# A minibinder for the succinate dehydrogenase iron-sulfur subunit

The starting design is a 71-residue minibinder that rests its second and fourth helices against the iron-sulfur subunit of succinate dehydrogenase. All structures and binding effects here are computed predictions, not experimental findings.

Target sequence: MKLTLEIWRQAGPTQEGKFETVQVDDAAEQMSILELLDHVNDRLIEEGTEPYAFASDCREGICGTCGLLVNGRPHGPGQNTPACQQRLFQFKDGDTIKLEPFRSAAYPVIKDMIVDRAKLDHVMEQGGYVSMDAGTAPDADTLHVNHETSEYALDHAACIGCGACVASCPNGAAHLFTGAKLVHLSLMPLGKEERGRRARNMVDDLEQNFGHCSLYGECADVCPAGVPLTAVSAVTRERARAAFRGKDD

Starting design: QLKELVRLLREKFDDDDDYYYLALHLELTLPKYLDEDTIKRVKEAIENSKTAEEAFYIVREILHKKEEENN

Predicted structure:
């Protein structure tokens, strides 16, 4: 199939970027967006031109490393599908496809389509980690999970850490990401005080380093893991809990 | 007042904590007072909805559209 690509080129974080037009006459419908970029880059390397930089790792939809805007949408047009799994048969012969980095104040551009997502890691460092502090054995009430609780957990804690939610949000809010990770935290075998301290620290970091949430819902719409908007309720529950109980957990 | 409308949502759909906390989130982030027409529309949306999910999304759309008009 024949495609016209508008691809973002930016040499570094302080350099001006621009779109470059690349014509592809021999794209295969079964290619992913990332395989299309590989195809373009192979031609550029043969021509002596610098290849486009983009983030990739597993290409199986599980690691959260891939991420770019495809026609202004994080990951591309397919619902619940990360960029590495978006296939060209979703487009038509002769289409123009615009490829650019995630656009958010939270994500500085490093080069071309690669952005710095360290702010998501920082939230996890505040309490999302899986290691336990000494003396925080789970209380007995956390040992039993019914089937309905397990289904809730599978839906709400499925985040792969890609950052598409922040990129789609008009305010750059990370409430879907943080809400999903708070649900995950609630399932860890932790003592009540440790779980509460971690949750509070994660929400504090969220509020300091990301935009406010107005519940626009673009985040849930673009989520490649299908995390529902109700995951944001975990953030509001933590804020309500902290206000009621004061300083400790 | 939006707080009273969030309470009405809770009373009608007393088993759906997630949408209650999402509605509470809207109440905490939006202007304290809304005009009477907007309040009527939100109240009617809650009254006519069959689920908390349905009510929440209709109410959100009403409030967001009003916010856009004020910008």
């Amino acid at each position: 199939m024949k495609l016209t690509l508008e691809i973002w080129r930016q040499a570094g974080p302080t350099q001006e970027g621009k779109f470059e037009t690349v014509q592809v006459d021999d794209a295969a419908e079964q290619m992913s967006i990332l395989e299309l970029l590989d195809h373009v880059n192979d031609r550029l390397i043969e021509e002596g031109t610098e290849p486009y930089a983009f983030a990739s790792d597993c290409r199986e939809g599980i690691c959260g490393t891939c991420g770019l805007l495809v026609n202004g949408r994080p990951h591309g047009p397919g619902q619940n599908t990360p960029a590495c799994q978006q296939r060209l048969f979703q487009f038509k012969d002769g289409d123009t496809i615009k490829l650019e980095p995630f656009r958010s104040a939270a994500y500085p551009v490093i080069k071309d389509m690669i952005v710095d997502r360290a702010k998501l890691d920082h939230v996890m460092e505040q309490g999302g980690y899986v290691s336990m502090d000494a003396g925080t054995a789970p209380d007995a009430d956390t040992l039993h999970v019914n089937h309905e609780t397990s289904e809730y957990a599978l839906d709400h804690a499925a985040c792969i850490g890609c950052g598409a939610c922040v990129a789609s949000c008009p305010n750059g809010a990370a409430h879907l990401f943080t809400g999903a990770k708070l649900v995950h935290l609630s399932l860890m075998p932790l003592g009540k005080e440790e779980r509460g301290r971690r949750a509070r620290n994660m929400v504090d970091d969220l509020e300091q380093n990301f935009g406010h949430c107005s519940l626009y819902g673009e985040c849930a719409d673009v989520c490649p893991a299908g995390v529902p908007l109700t995951a944001v309720s975990a953030v509001t529950r933590e804020r309500a809990r902290a206000a009621f109980r004061g300083k400790d957990d | 007042q939006l707080k009273e409308l969030v309470r009405l949502l809770r009373e009608k759909f007393d088993d759906d904590d997630d949408y209650y906390y999402l509605a509470l989130h809207l109440e905490l982030t939006l202007p304290k007072y809304l005009d009477e027409d907007t309040i009527k529309r939100v109240k009617e949306a809650i009254e006519n909805s069959k689920t908390a999910e349905e009510a929440f999304y209709i109410v959100r759309e009403i409030l967001h559209k009003k916010e856009e008009e004020n910008n």

Binder helix 2 lies along a helical target surface that includes Leu229, Thr230, Ser233, Thr236 and Arg237. Both binder helices also meet the target loop running from His212 to Gly217. Throughout, residues numbered above 71 are the target's and the rest are the binder's. Each mutant is compared with the parent sequence, the best design up to that point.

## The target loop around Leu215

Q: Binder Arg60 lies against Leu215 and hydrogen-bonds to the Leu215 and Tyr216 backbone, while His64 bonds to the Ser214 backbone and touches Tyr216. Is Arg60Ser+His64Asn best labelled a gain, a loss or neutral for binding?

A: A large predicted loss. The mutant cannot be placed reliably on the target, perhaps because the shorter side chains fail to reach the loop backbone.

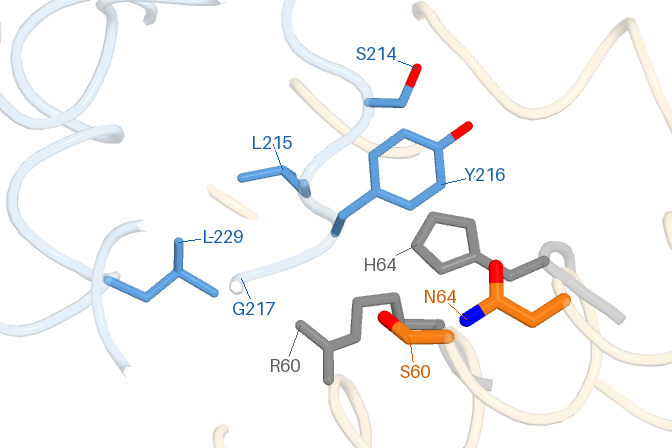
Arg60Ser+His64Asn is overlaid on the parent's pose near target Ser214, Leu215 and Tyr216, with old side chains gray, new ones orange and target residues blue. Each close-up shows one of several predicted models, with close polar atoms joined by dashes; a bond that most other predictions lack is treated as absent in the text.

Q: Binder His25 hydrogen-bonds to Thr236 and the Cys213 backbone and, like Phe56, touches Leu215. In what direction, if any, does His25Tyr+Phe56Trp move binding?

A: Sharply downward, in the prediction. No dependable bound arrangement emerges. The larger rings may crowd the loop, and tyrosine probably cannot reproduce the bridging geometry of histidine's compact ring.

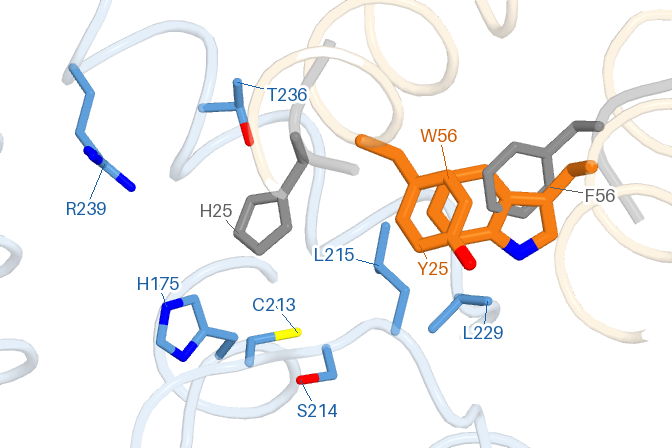
His25Tyr+Phe56Trp is overlaid on the parent's pose beside target Cys213, Leu215, Leu229 and Thr236.

## The target's helical face and the loop beside it

Q: Say we put Leu22Pro+Glu67Leu into the binder. Leu22 nestles among Leu215, Leu229, Thr230, Val232 and Ser233, whereas Glu67, in helix 4, has no lasting target contact. Gain, loss or no real change?

A: A large computed loss, with the binder's position left uncertain. Proline lacks the backbone NH that a helix relies on and could distort helix 2, although its effect cannot be separated from that of Glu67Leu.

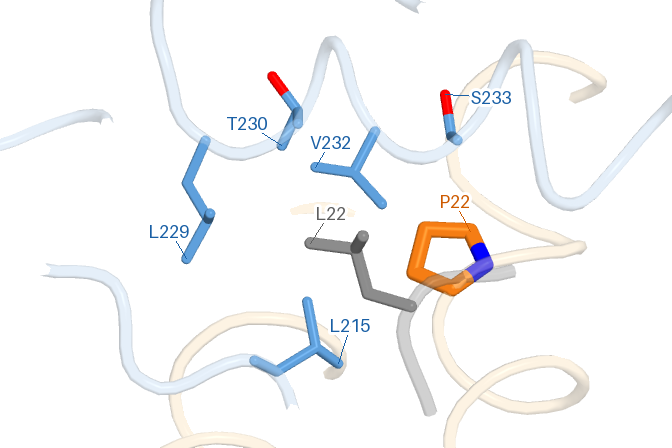
Leu22Pro is shown among target Leu215, Leu229, Thr230, Val232 and Ser233.

Q: Binder Asp18 forms a salt bridge with Arg237 and hydrogen bonds with Tyr152 and Ser233, and both it and Tyr19 touch Thr230. Does Asp18Lys+Tyr19Ser count as gain, loss or neutral?

A: A heavy predicted loss. No convincing complex forms in the model. Lysine plausibly repels Arg237, while serine offers Thr230 much less surface than a ring does.

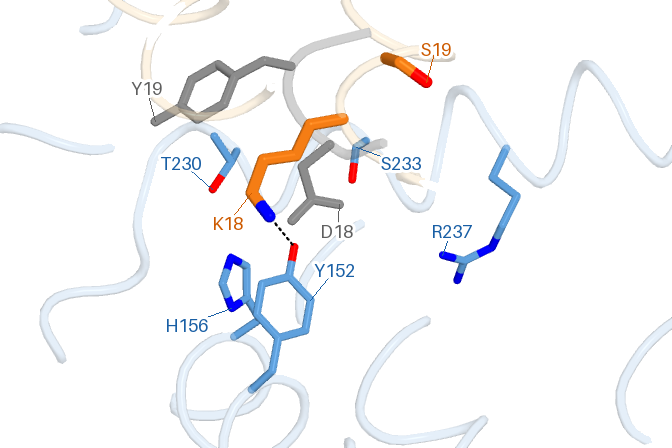
Asp18Lys+Tyr19Ser is shown with target Tyr152, Thr230, Ser233 and Arg237.

Q: With binder Tyr19 against Thr230 and His64 against Ser214 and Tyr216, which way, if any, does Tyr19Arg+His64Glu shift binding?

A: Far downward, by the computation, and the bound position is unresolved. Both rings are gone, and if histidine donates its hydrogen bond to the Ser214 backbone, a charged glutamate cannot stand in.

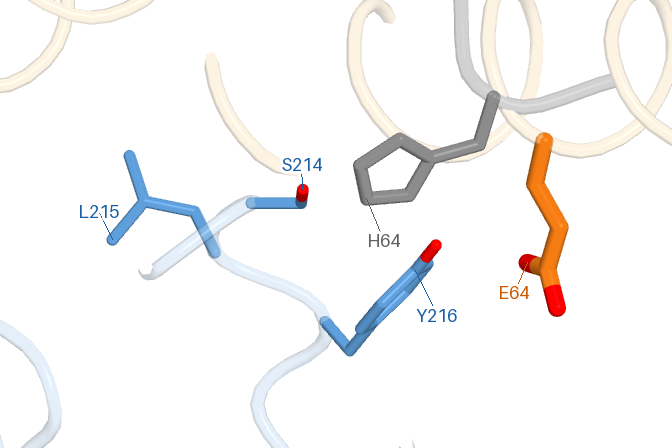
His64Glu is overlaid on the parent's pose near target Ser214, Leu215 and Tyr216.

Q: Suppose the binder carries Leu22Lys+Tyr57Ser. Leu22 sits in the pocket lined by Leu215, Leu229 and Val232, and Tyr57 leans on Leu229 from helix 4. Gain, loss or no real change?

A: A large loss is predicted, without a trustworthy placement. Burying a charge among nonpolar side chains is probably costly, and removing the tyrosine ring may add to the cost.

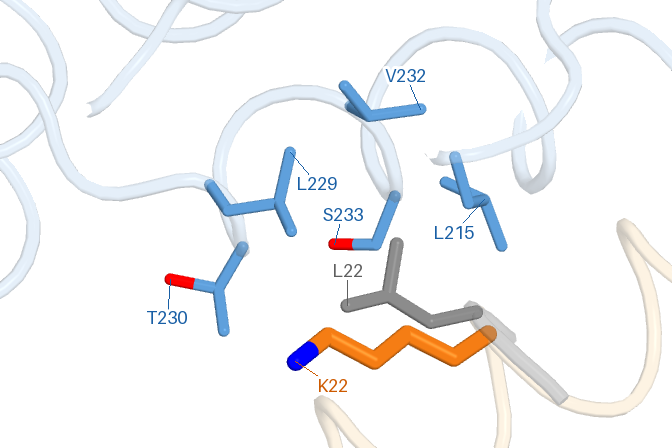
Leu22Lys is shown with target Leu215, Leu229, Val232 and their neighbours.

## The rim and the binder's framework

Q: Neither Leu2, in binder helix 1, nor Ala52, in helix 4, keeps in contact with the target. Which label fits Leu2Pro+Ala52Pro: gain, loss or neutral?

A: A predicted gain, and this mutant becomes the parent sequence. Neither proline engages the target, so contacts do not explain the result. Proline is often tolerated near the start of a helix and might stiffen the fold here.

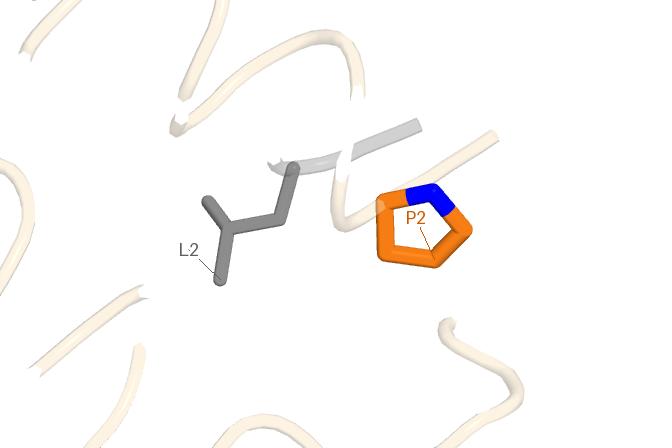
Leu2Pro is shown, with no target residue close enough to draw.

Q: Pro31, in binder helix 2, has no regular partner on the target. In what direction, if any, does Pro31Ala move binding?

A: Upward in the model, and the mutation is carried forward. Ala31 also stays off the target, but Phe56 now reaches Leu229, Leu22 regains its starting contact with that residue, and Leu24 leaves Thr236. Alanine may give a more regular helix that seats slightly differently.

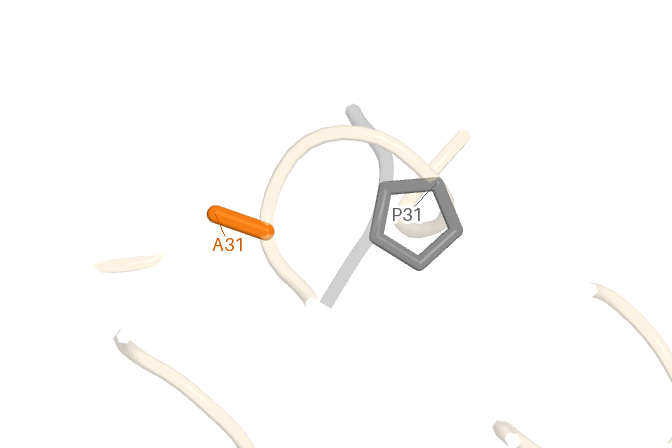
Pro31Ala is shown, with no target residue within drawing range.

Q: Say we introduce Glu27Phe+Leu30Phe into binder helix 2, where Glu27 has no lasting target contact and Leu30 only grazes Ser214. Gain, loss or no real change?

A: A computed gain, and both mutations join the parent sequence. Phe30 rests against Ser214, while Phe27 finds no stable partner. The broad ring at position 30 may cover the loop's edge better, but neither mutation is tested alone.

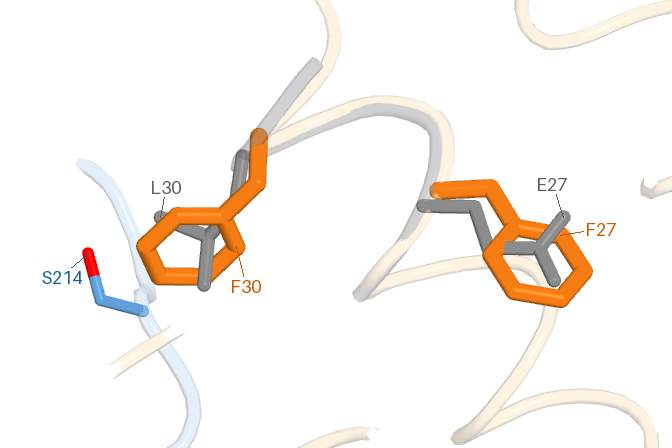
Glu27Phe+Leu30Phe is shown with target Ser214.

## Along binder helices 2 and 4

Q: Binder Tyr21 lies across Ser233, Thr236 and Arg237, next to Leu22 in its largely nonpolar pocket. Is Tyr21Lys+Leu22His a gain, a loss or neutral?

A: A large predicted loss, with no credible docking. Lysine brings positive charge near Arg237 and histidine brings polar atoms into the pocket, and either could be responsible.

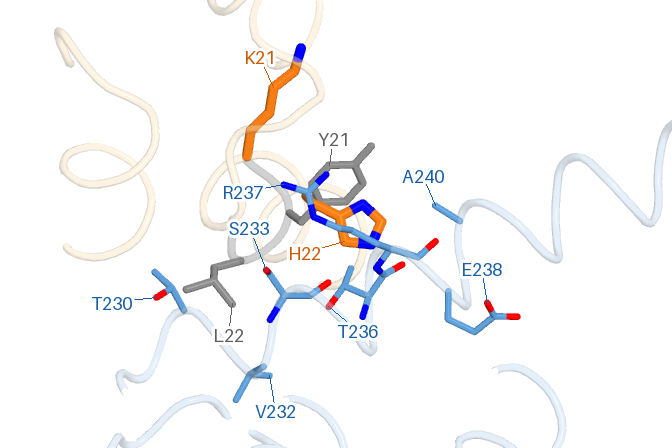
Tyr21Lys+Leu22His is overlaid on the parent's pose near target Val232, Ser233, Thr236 and Arg237.

Q: Binder Tyr20 sits in helix 2 without a persistent target contact. Which way, if any, does Tyr20Phe move binding?

A: Predicted binding stays about where it is, and the parent sequence is kept. Phe20 is likewise unengaged, suggesting that the missing hydroxyl matters little to the interface.

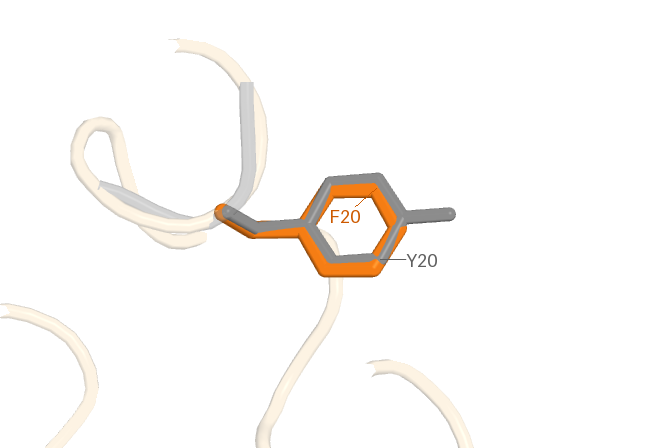
Tyr20Phe is shown, with no target residue near enough to appear.

Q: Suppose we make Val6Tyr+Arg60Leu. Binder Val6, in helix 1, stays off the target, while Arg60 touches Leu215 and hydrogen-bonds to its backbone. Gain, loss or no real change?

A: A modelled loss. Leu60 merely brushes Ser214 and Leu215, Leu22 parts from Leu215 and Leu229, and binder Asp16 trades a backbone hydrogen bond to Arg237 for a salt bridge. Leucine's side chain cannot hydrogen-bond. Together with the earlier serine mutant, this suggests that position 60 needs a long donor, though both mutants carry a second change.

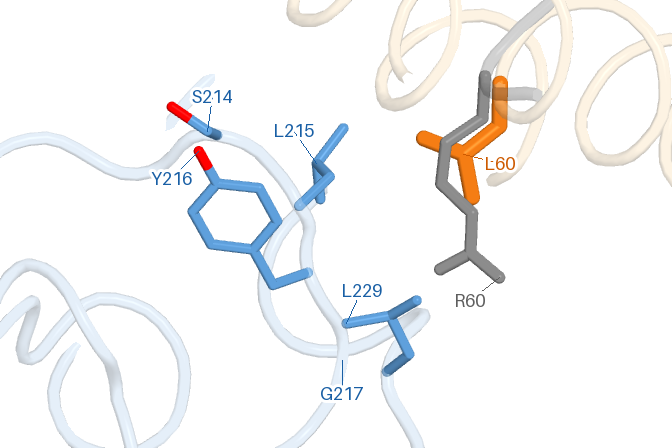
Arg60Leu is shown beside target Ser214, Leu215 and Tyr216.

Q: Asp17, in a binder loop, skims Arg237, while Asp18 bonds to Tyr152, Ser233 and Arg237. How should Asp17Tyr+Asp18Glu be labelled: gain, loss or neutral?

A: A predicted loss. Tyr17 makes no lasting contact, and Glu18 touches Tyr152 and Thr230 without the hydrogen bonds or salt bridge. Tyr21 picks up Ala240, but Asp16 loses its bond to Arg237 and Leu22 slips off Leu229. Glutamate keeps the charge, yet its extra length may misplace the carboxylate; Tyr17 may also contribute.

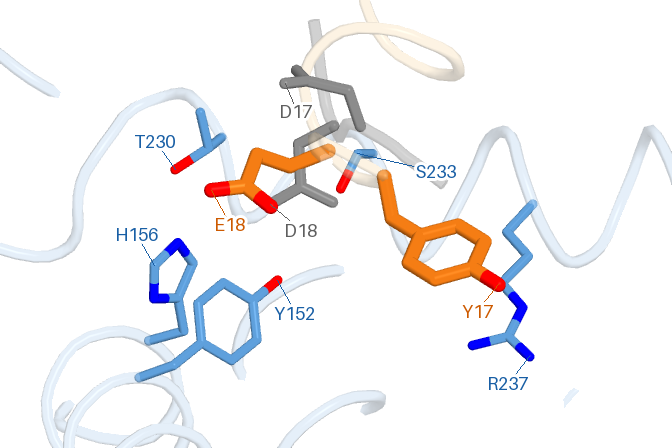
Asp17Tyr+Asp18Glu is shown with target Tyr152, Thr230, Ser233 and Arg237.

Q: Binder Phe56 spans Leu215 and Leu229. In what direction, if any, does Phe56Thr take binding?

A: Downward, in the prediction. Thr56 holds neither leucine. Leu22 also loses Leu229, His25 loses Leu215, and a hydrogen bond that the parent sequence makes from Glu67 to Tyr216 disappears. This single mutation suggests that the ring both fills a nonpolar gap and steadies the surrounding interface.

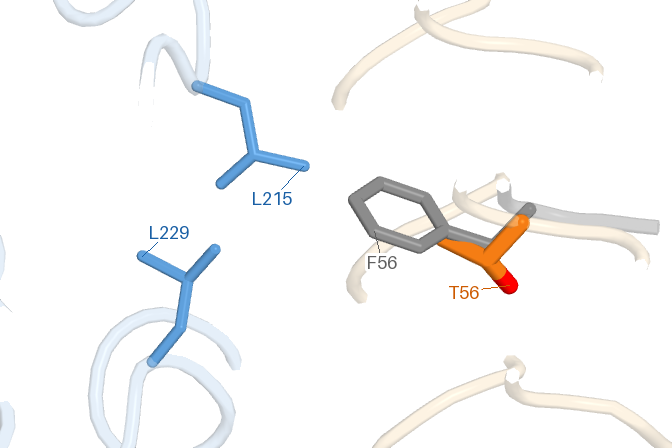
Phe56Thr is shown with target Leu215 and Leu229.

Q: Say we build Phe30Val+Phe56Leu into the binder, replacing the ring against Ser214 and the ring against Leu215 and Leu229. Gain, loss or no real change?

A: A large computed loss. Val30 falls away from the target and Leu56 just grazes Leu215. Binder Leu26 and His64 settle against Ser214, but Leu22 leaves Leu229, and the hydrogen bonds from His25 to Thr236 and from Glu67 to Tyr216 go. Both replacements are nonpolar, so lost size and shape are the likelier cause.

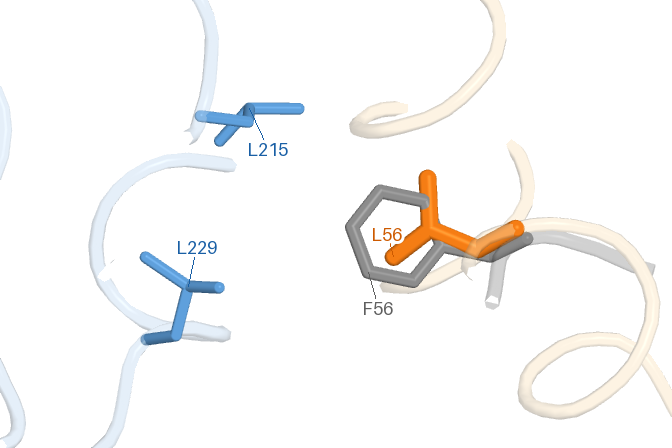
Phe56Leu is shown with target Leu215 and Leu229.

Q: Binder Tyr19 touches Thr230, and Leu22 sits among Leu215, Leu229, Thr230, Val232 and Ser233. Does Tyr19Phe+Leu22Phe rate as gain, loss or neutral?

A: A large predicted loss. Both new rings keep the old partners, so the contacts do not explain it. Phenylalanine may fit the pocket less well than leucine, though a role for the Tyr19 hydroxyl cannot be excluded.

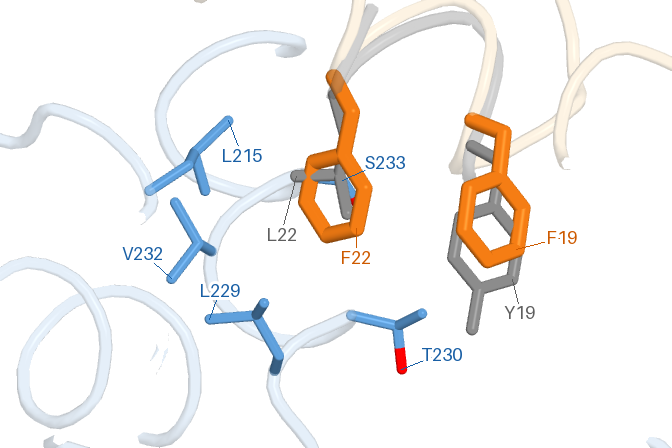
Tyr19Phe+Leu22Phe is shown among target Leu215, Leu229, Thr230, Val232 and Ser233.

## The whole interface

The best design carries Leu2Pro+Glu27Phe+Leu30Phe+Pro31Ala+Ala52Pro and is predicted to bind far better than the starting design.

Final sequence: QPKELVRLLREKFDDDDDYYYLALHLFLTFAKYLDEDTIKRVKEAIENSKTPEEAFYIVREILHKKEEENN

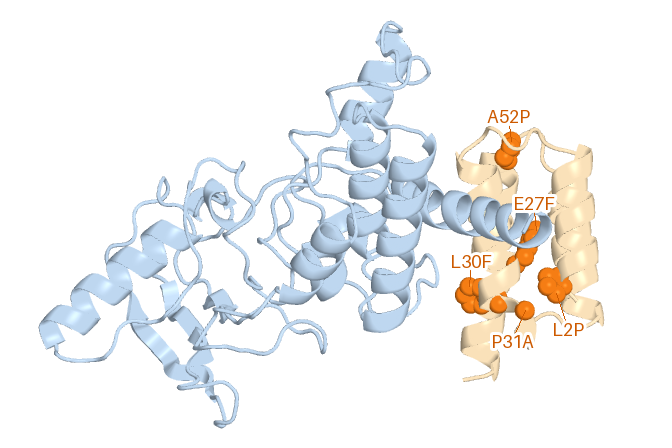
The final complex shows the target in pale blue and the binder in pale orange, with side chains that differ from the start as orange spheres.

The predictions favor a closely fitted nonpolar centre over target Leu215 and Leu229, with leucine at binder position 22 and phenylalanine at 56. Around it, they favor precise polar partners: a short acid at 18 for Tyr152, Ser233 and Arg237, histidine at 25 to bridge Cys213 and Thr236, and arginine at 60 and histidine at 64 for the loop backbone. Tyrosines at 19 and 21 cover the helical face. Of these positions, only 56 is tested alone, so the other preferences are inferred from paired mutations.

The predicted gains leave that centre in place and alter its surroundings: alanine at 31, the phenylalanine pair at 27 and 30, with the latter against Ser214, and the proline pair at 2 and 52, away from the target. The predictions argue against positive charge near target Arg237, against proline, polar groups or a bulky ring at binder position 22, and against shrinking the side chains that reach the target loop. Even swaps that preserve charge or nonpolar character call for caution, because this site appears to select for length and shape as well.